Designing a minibinder against a gammaproteobacterial thioesterase superfamily protein

The starting design is a helical minibinder of 68 residues that lays its second and third helices across a thioesterase superfamily protein from Gammaproteobacteria. None of the binders here has been made or assayed, so all structures and binding effects are computed predictions.

Target sequence: MKYYSRRVIKPEDLNPGQSLFGGRLLSWLDEEAGIFAACQMGSHQLVTRQIRDITFHRPGRQGEVIEFGLALTHTGRTAVTVRCEVRNKQSLAVLATVEAMVFVNLDANGRPSPHKLAPGRRANRVSTPDRKPGL

Starting design: MSLEERKLKKFEKALEAFKKNPKSQEAWDEADLALMNYAVAKAGGKKKIKEVVKKGLKEQVEILKKAQ

The predicted pose of the binder on its target:
């Protein structure tokens, strides 16, 4: 899990009880995980297919710096699954977790399309091992 | 008891605690978190989560207004 981005909780992000509005946090999660998924797939167009197992653990406060942790947990033919964690940067207290966000790569017509992992594209074409262990 | 029913019960308990102590930030926070977790369980998707939260938050805000 790496933490890729950070946001400061601002007054406009708060609910009437002065805590980070959960809907705002969910919107940020979708955006940050979507950017991450797009980079992983080499995608020009994607959609969030599913968000599962979201838990809100702690409130966010105005002025807190939160950071978004993202990890690729599954790679399918047209989709990837991302695990997310939002924490306070200073205290490391976890505000929210998402066990699975599923993003689908789309073609120009908006149909699910095979994605292409940008780093190590040639690595998916199996090269013959340098040598095999003796049998 | 279903996950949705457990989350609703937790929210109702937290809301009652907030009603008894409406100046407590901690009581507000517990109700807000419980509402979000209930909304996730009830709605089944991010678009409908907003609708559930809107209804529950209305109750919290009315308690807050009466205490001020």
């Amino acid at each position: 899990m790496k933490y890729y981005s950070r946001r400061v909780i601002k007054p406009e992000d708060l609910n009437p009880g002065q805590s980070l509005f959960g809907g705002r946090l969910l919107s940020w999660l979708d955006e940050e995980a979507g950017i991450f998924a797009a980079c992983q797939m080499g995608s020009h167009q994607l959609v969030t297919r599913q968000i599962r197992d979201i838990t809100f653990h702690r409130p966010g406060r105005q002025g807190e710096v939160i950071e978004f942790g993202l990890a690729l947990t599954h790679t399918g033919r047209t989709a990837v699954t991302v695990r997310c964690e939002v924490r306070n940067k200073q205290s490391l207290a976890v505000l929210a977790t998402v066990e699975a966000m599923v993003f689908v790569n789309l073609d120009a017509n908006g149909r699910p399309s095979p994605h292409k992992l940008a780093p190590g594209r040639r690595a998916n074409r199996v090269s013959t091992p340098d040598r095999k262990p003796g049998l | 008891m279903s996950l949705e029913e457990r989350k609703l019960k937790k929210f109702e308990k937290a809301l009652e605690a907030f009603k008894k102590n409406p100046k407590s930030q901690e009581a507000w926070d517990e109700a807000d978190l419980a509402l979000m977790n209930y909304a996730v369980a009830k709605a089944g998707g991010k678009k409908k989560i907003k609708e559930v939260v809107k209804k529950g938050l209305k109750e919290q805000v009315e308690i807050l207004k009466k205490a001020q």

Binder helix 2 supplies most of the interface. Its Q25, W28 and D32 hydrogen bond to the target loop carrying N15, P16 and G17, while its D29 touches target P59 and forms a salt bridge with target R61. Further along, binder L33, M36 and N37 gather around target F56, with N37 hydrogen bonding to that residue's backbone, and binder V40 rests on target I54. From binder helix 3, K46 pairs with target D30 and touches target I51, I49 meets target L26, and V61 and L64 lie by target P16.

Each trial mutates the reference, the best design up to that point, and is compared with it. Mutations always refer to the binder.

Trial 1 makes D29K, which is predicted to bind more weakly. The original aspartate sits against target P59 and pairs with target R61. The variant has no reliable modelled pose, so its contacts are unknown, but a lysine here would presumably trade that attraction for repulsion between positive charges. The reference keeps D29.

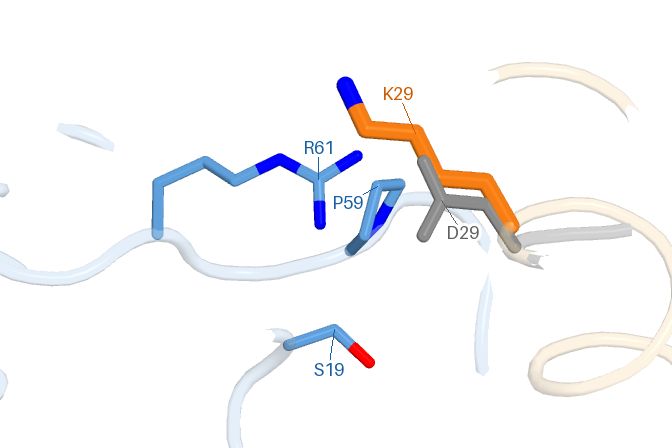
D29K laid onto the earlier design's pose near target S19, P59 and R61, with the old side chain in gray, the new one in orange and target residues in blue. Here and below, any dashes link polar atoms that lie close in one sampled model; the text follows the consensus of the predictions, so the two can differ.

Trial 2 makes V40F, and predicted binding is about the same. Valine touches I54 on a target strand, and the larger phenylalanine reaches target I51 as well. There seems to be room for a ring, but the added nonpolar contact brings no clear benefit, and the mutation is not kept.

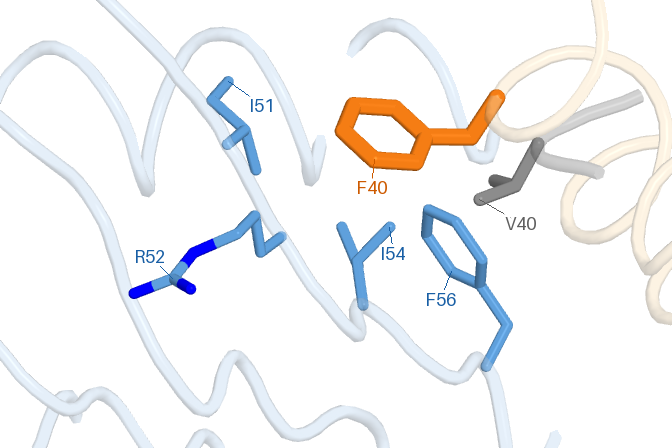
V40F with target I51, R52, I54 and F56.

Trial 3, D29T, is predicted to bind much more weakly. Again the complex cannot be modelled with confidence. Threonine is neutral and cannot form the aspartate's salt bridge with target R61, which suggests that losing this pairing is costly even without an opposing charge. Its branched side chain is also a modest helix former. D29 stays.

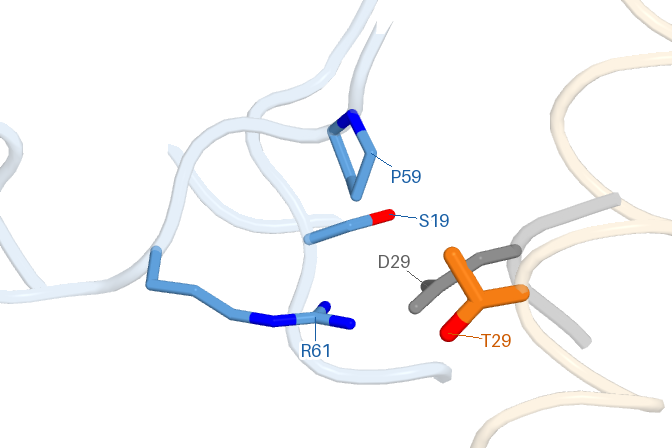
D29T laid onto the earlier design's pose, with target S19, P59 and R61.

Trial 4 combines D29E/D32S/M36A, and the variant is expected to bind far more weakly. In the reference, these helix 2 residues provide the salt bridge to target R61, a hydrogen bond to target N15, and nonpolar contact with target G22 and F56, respectively. Glutamate keeps the charge but lengthens the reach, while serine and alanine shorten their side chains. With no dependable pose and no single mutants to separate them, any of the three could be responsible. All are dropped.

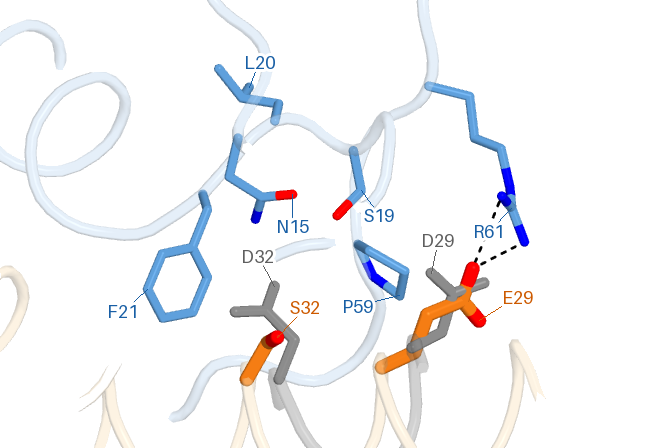
D29E and D32S with target N15, S19, L20, F21, P59 and R61.

Trial 5 makes K50I on helix 3, which is predicted to bind much more tightly. The lysine has no lasting contact with the target, whereas isoleucine settles against G23 in a target helix. Glycine has no side chain, so it probably leaves a shallow surface that a nonpolar group can cover. Other contacts appear too: binder V40 with target F56, binder K46 with target L26, and binder K54 with target F21. The mutation may therefore seat the whole binder more snugly. This design becomes the reference.

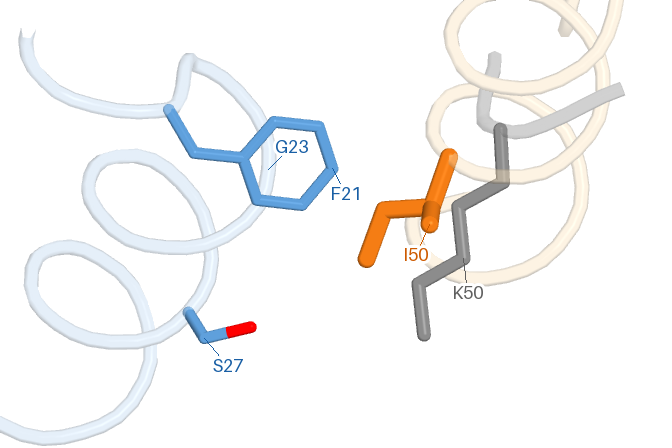
K50I with target F21, G23 and S27.

In trial 6, Q25D/K46F/K54W is predicted to bind far more weakly. Beforehand, binder Q25 hydrogen bonds to the backbone of target G17 and leans on target R61, binder K46 lies against target L26 and pairs with target D30, and binder K54 touches target F21. The variant yields no trustworthy pose. Its bulky aromatic rings might crowd the helix 3 face, or the shorter aspartate might miss the loop, but the trial cannot distinguish these ideas. The reference stands.

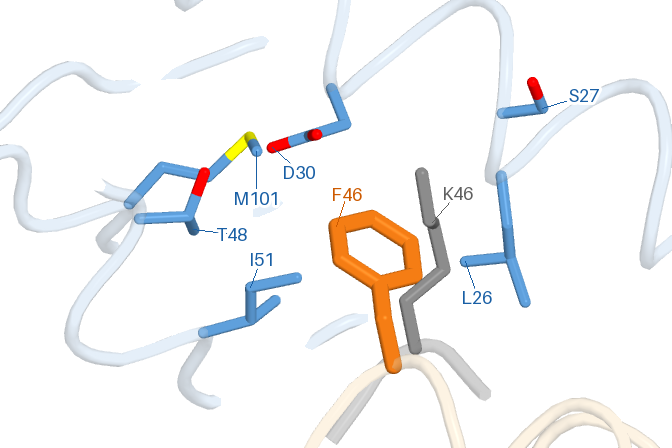
K46F with target L26, S27, D30, T48, I51 and M101.

Trial 7 makes W28F, and the prediction is much weaker binding. Tryptophan covers target N15, P16 and G17 and hydrogen bonds to N15. Phenylalanine still touches N15 and G17 but loses both the hydrogen bond and the contact with P16. This loop appears to need more than an aromatic ring: the indole offers a broader face and an NH donor. W28 is retained.

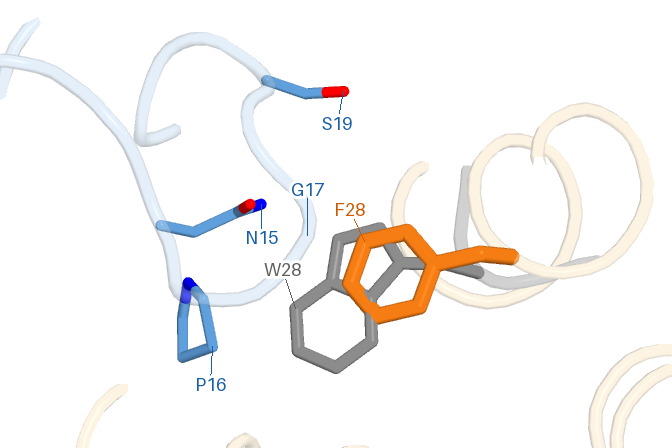
W28F with target N15, P16, G17 and S19.

Trial 8, L64Y, is expected to bind much more weakly. Near the end of helix 3, leucine only grazes target P16, and tyrosine does the same. The contacts do not explain the loss, and the mutation is discarded.

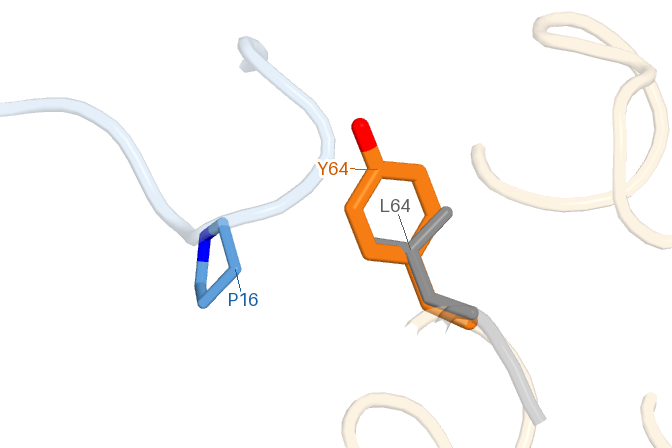
L64Y beside target P16.

Trial 9 makes V40I, which is predicted to bind far more weakly. Both valine and isoleucine touch target I54 and F56, so the contacts offer no explanation. Size alone is an unlikely cause, since the larger phenylalanine is tolerated in trial 2, although in an earlier reference. Even a conservative swap can matter here, and the isoleucine is not kept.

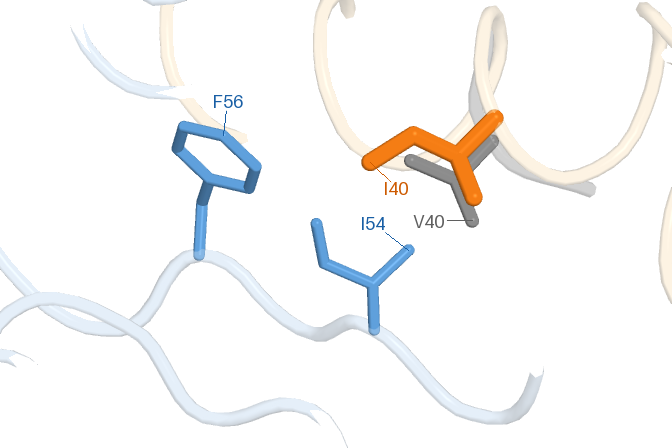
V40I with target I54 and F56.

With N37M/K54R/L57A, trial 10 is predicted to bind much more weakly. Methionine at 37 spreads over target I54, T55 and F56 but cannot make the asparagine's hydrogen bond to the F56 backbone. Binder K54 and L57 both touch target F21, and neither replacement holds a steady contact. Binder L33 also loses target H57, and binder V40 loses target F56. The missing hydrogen bond and the uncovered F21 ring are both plausible causes, and none of these mutations is carried forward.

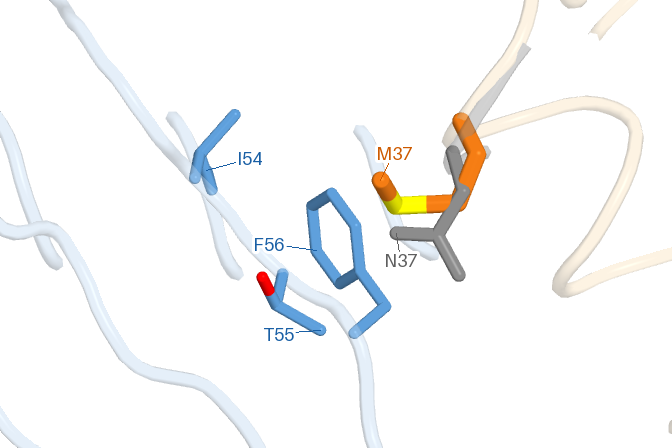
N37M with target I54, T55 and F56.

Trial 11 makes K46L, and the design is predicted to bind more tightly. Leucine keeps the lysine's contacts with target L26 and D30 but gives up the salt bridge to D30, and binder V40 loses contact with target F56. A likely reading is that a medium-sized nonpolar side chain beside target L26 is worth more than this charge pair, as exposed salt bridges often contribute little. The phenylalanine of trial 6 came with other mutations, so the size limit here is unknown. The reference now carries K46L/K50I.

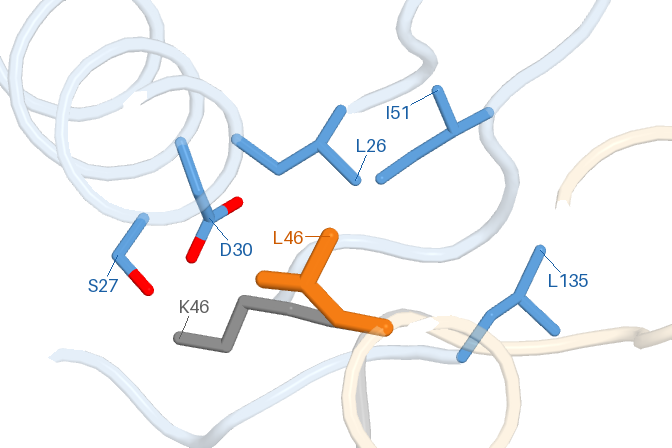
K46L with target L26, S27, D30, I51 and L135.

Trial 12 introduces Q25P/N37E/I50S, with far weaker binding predicted. Proline only brushes target G17, losing the glutamine's hydrogen bond and its contact with target R61. Glutamate at 37 retains a hydrogen bond to the target F56 backbone and also reaches target I54 and T55. Serine at 50 no longer covers target G23. Elsewhere, binder V40 touches target I51 and binder G44 forms a backbone hydrogen bond with it, while binder L33 leaves target H57 and R58, suggesting a shifted pose. Given trial 5, removing I50 is a natural suspect, though its share is not isolated. The reference is unchanged.

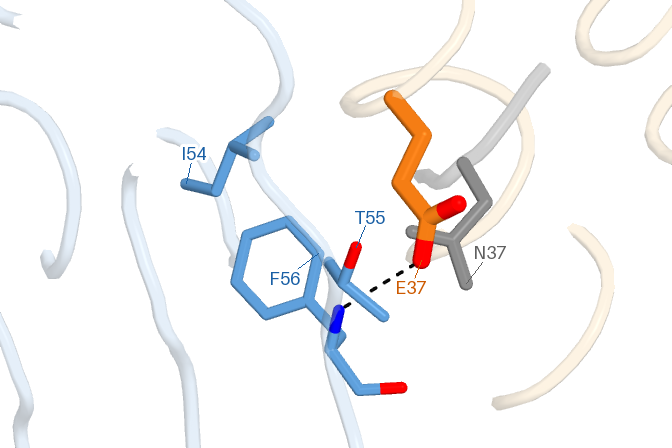
N37E with target I54, T55 and F56.

Trial 13, K54Q, leaves predicted binding essentially unchanged. Lysine lies against target F21, while glutamine makes only glancing contact. Neither the positive charge nor close contact from this position seems essential, which hints that K54R is not the main problem in trial 10. The reference keeps K54.

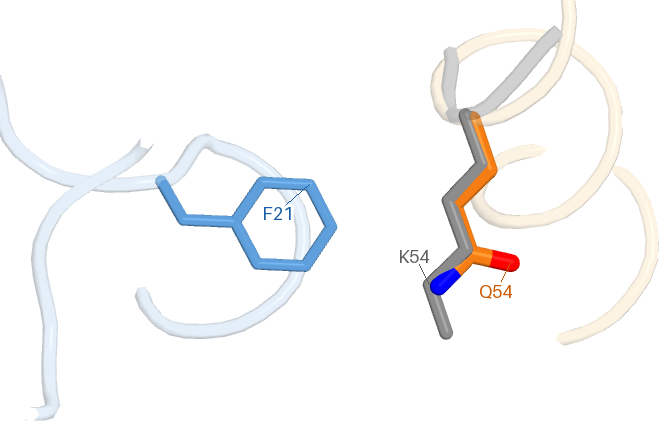
K54Q beside target F21.

Trial 14 combines V40A/E59K/Q60L, which is predicted to bind more tightly. Alanine at 40 still touches target I54, and positions 59 and 60 on helix 3 have no persistent target contact before or after. Binder D32 gains a hydrogen bond to target S19, and binder L57 now reaches target N15. The smaller alanine may let the binder settle toward that loop, or the other two mutations may act through the binder's own structure. No single one can be credited, and all three enter the reference.

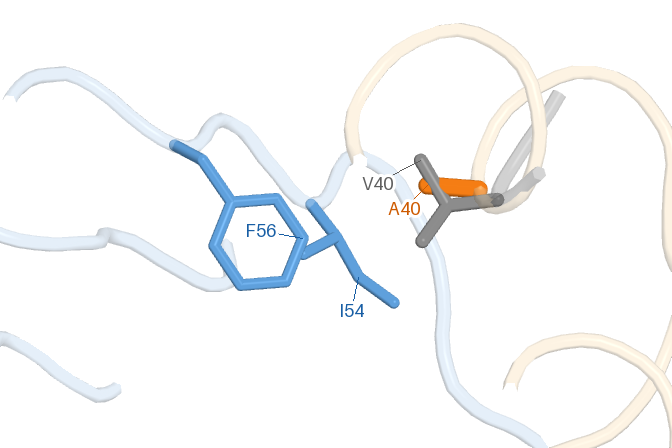
V40A with target I54 and F56.

Trial 15 makes V61A, with no appreciable change in predicted binding. Alanine touches target P16 just as valine does, so the extra methyl groups apparently add little at this edge of the interface. The reference keeps V61.

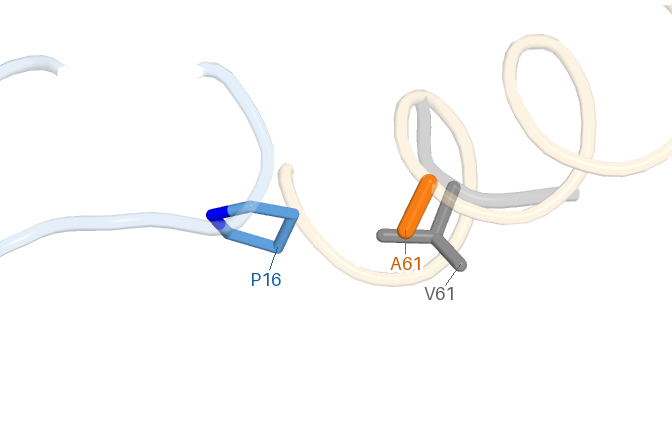
V61A beside target P16.

Trial 16, Q25R, is predicted to bind about as tightly as the reference. Arginine still leans on target R61, but it brings a like charge close and loses the hydrogen bond to the target G17 backbone. The hydrogen bond to target S19 also passes from binder D32 to binder D29. Position 25 thus seems more forgiving than its contacts imply, and the variants of trials 6 and 12 may owe their losses to other mutations. Q25 stays.

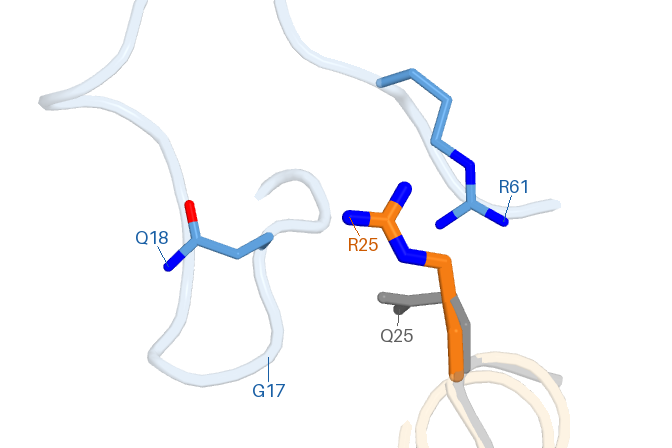
Q25R with target G17, Q18 and R61.

The best design overall comes from trial 14 and carries V40A/K46L/K50I/E59K/Q60L. It is predicted to bind much more tightly than the starting design, and its interface is modelled with confidence.

Final design: MSLEERKLKKFEKALEAFKKNPKSQEAWDEADLALMNYAAAKAGGLKKIIEVVKKGLKKLVEILKKAQ

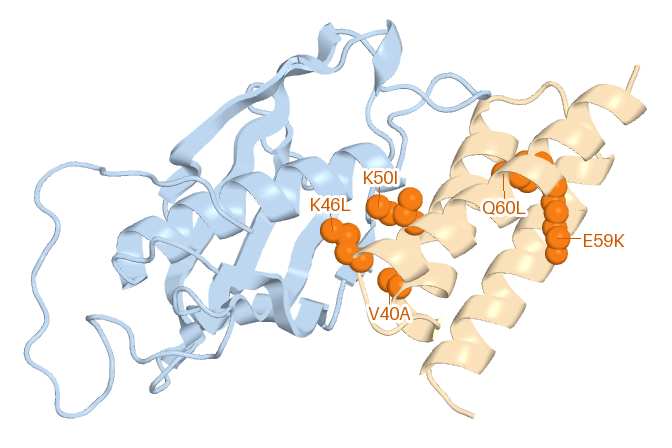
The whole final complex, with the target in pale blue, the binder in pale orange and the side chains that differ from the start as orange spheres.

For this target, the predictions favor a binder with specific polar contacts on helix 2 and a nonpolar face on helix 3. On helix 2, they favor tryptophan at 28 against the target's N15 to G17 loop and aspartate at 29 opposite target R61. The best design also keeps D32 bonded to target N15 and S19, and L33, M36 and N37 around target F56, although these are never mutated individually. On helix 3, the clearest predicted gains come from isoleucine at 50 over target G23 and leucine at 46 beside target L26, even at the cost of a salt bridge. Binder I49, V53 and L57 extend that nonpolar face across target L26 and F21.

Position 40 carries alanine in the best design, and positions 25, 54 and 61 each accept a substitution with little predicted effect. The changes the predictions disfavor are lysine or threonine at 29, phenylalanine at 28, isoleucine at 40 and tyrosine at 64, along with combinations that strip several established contacts at once.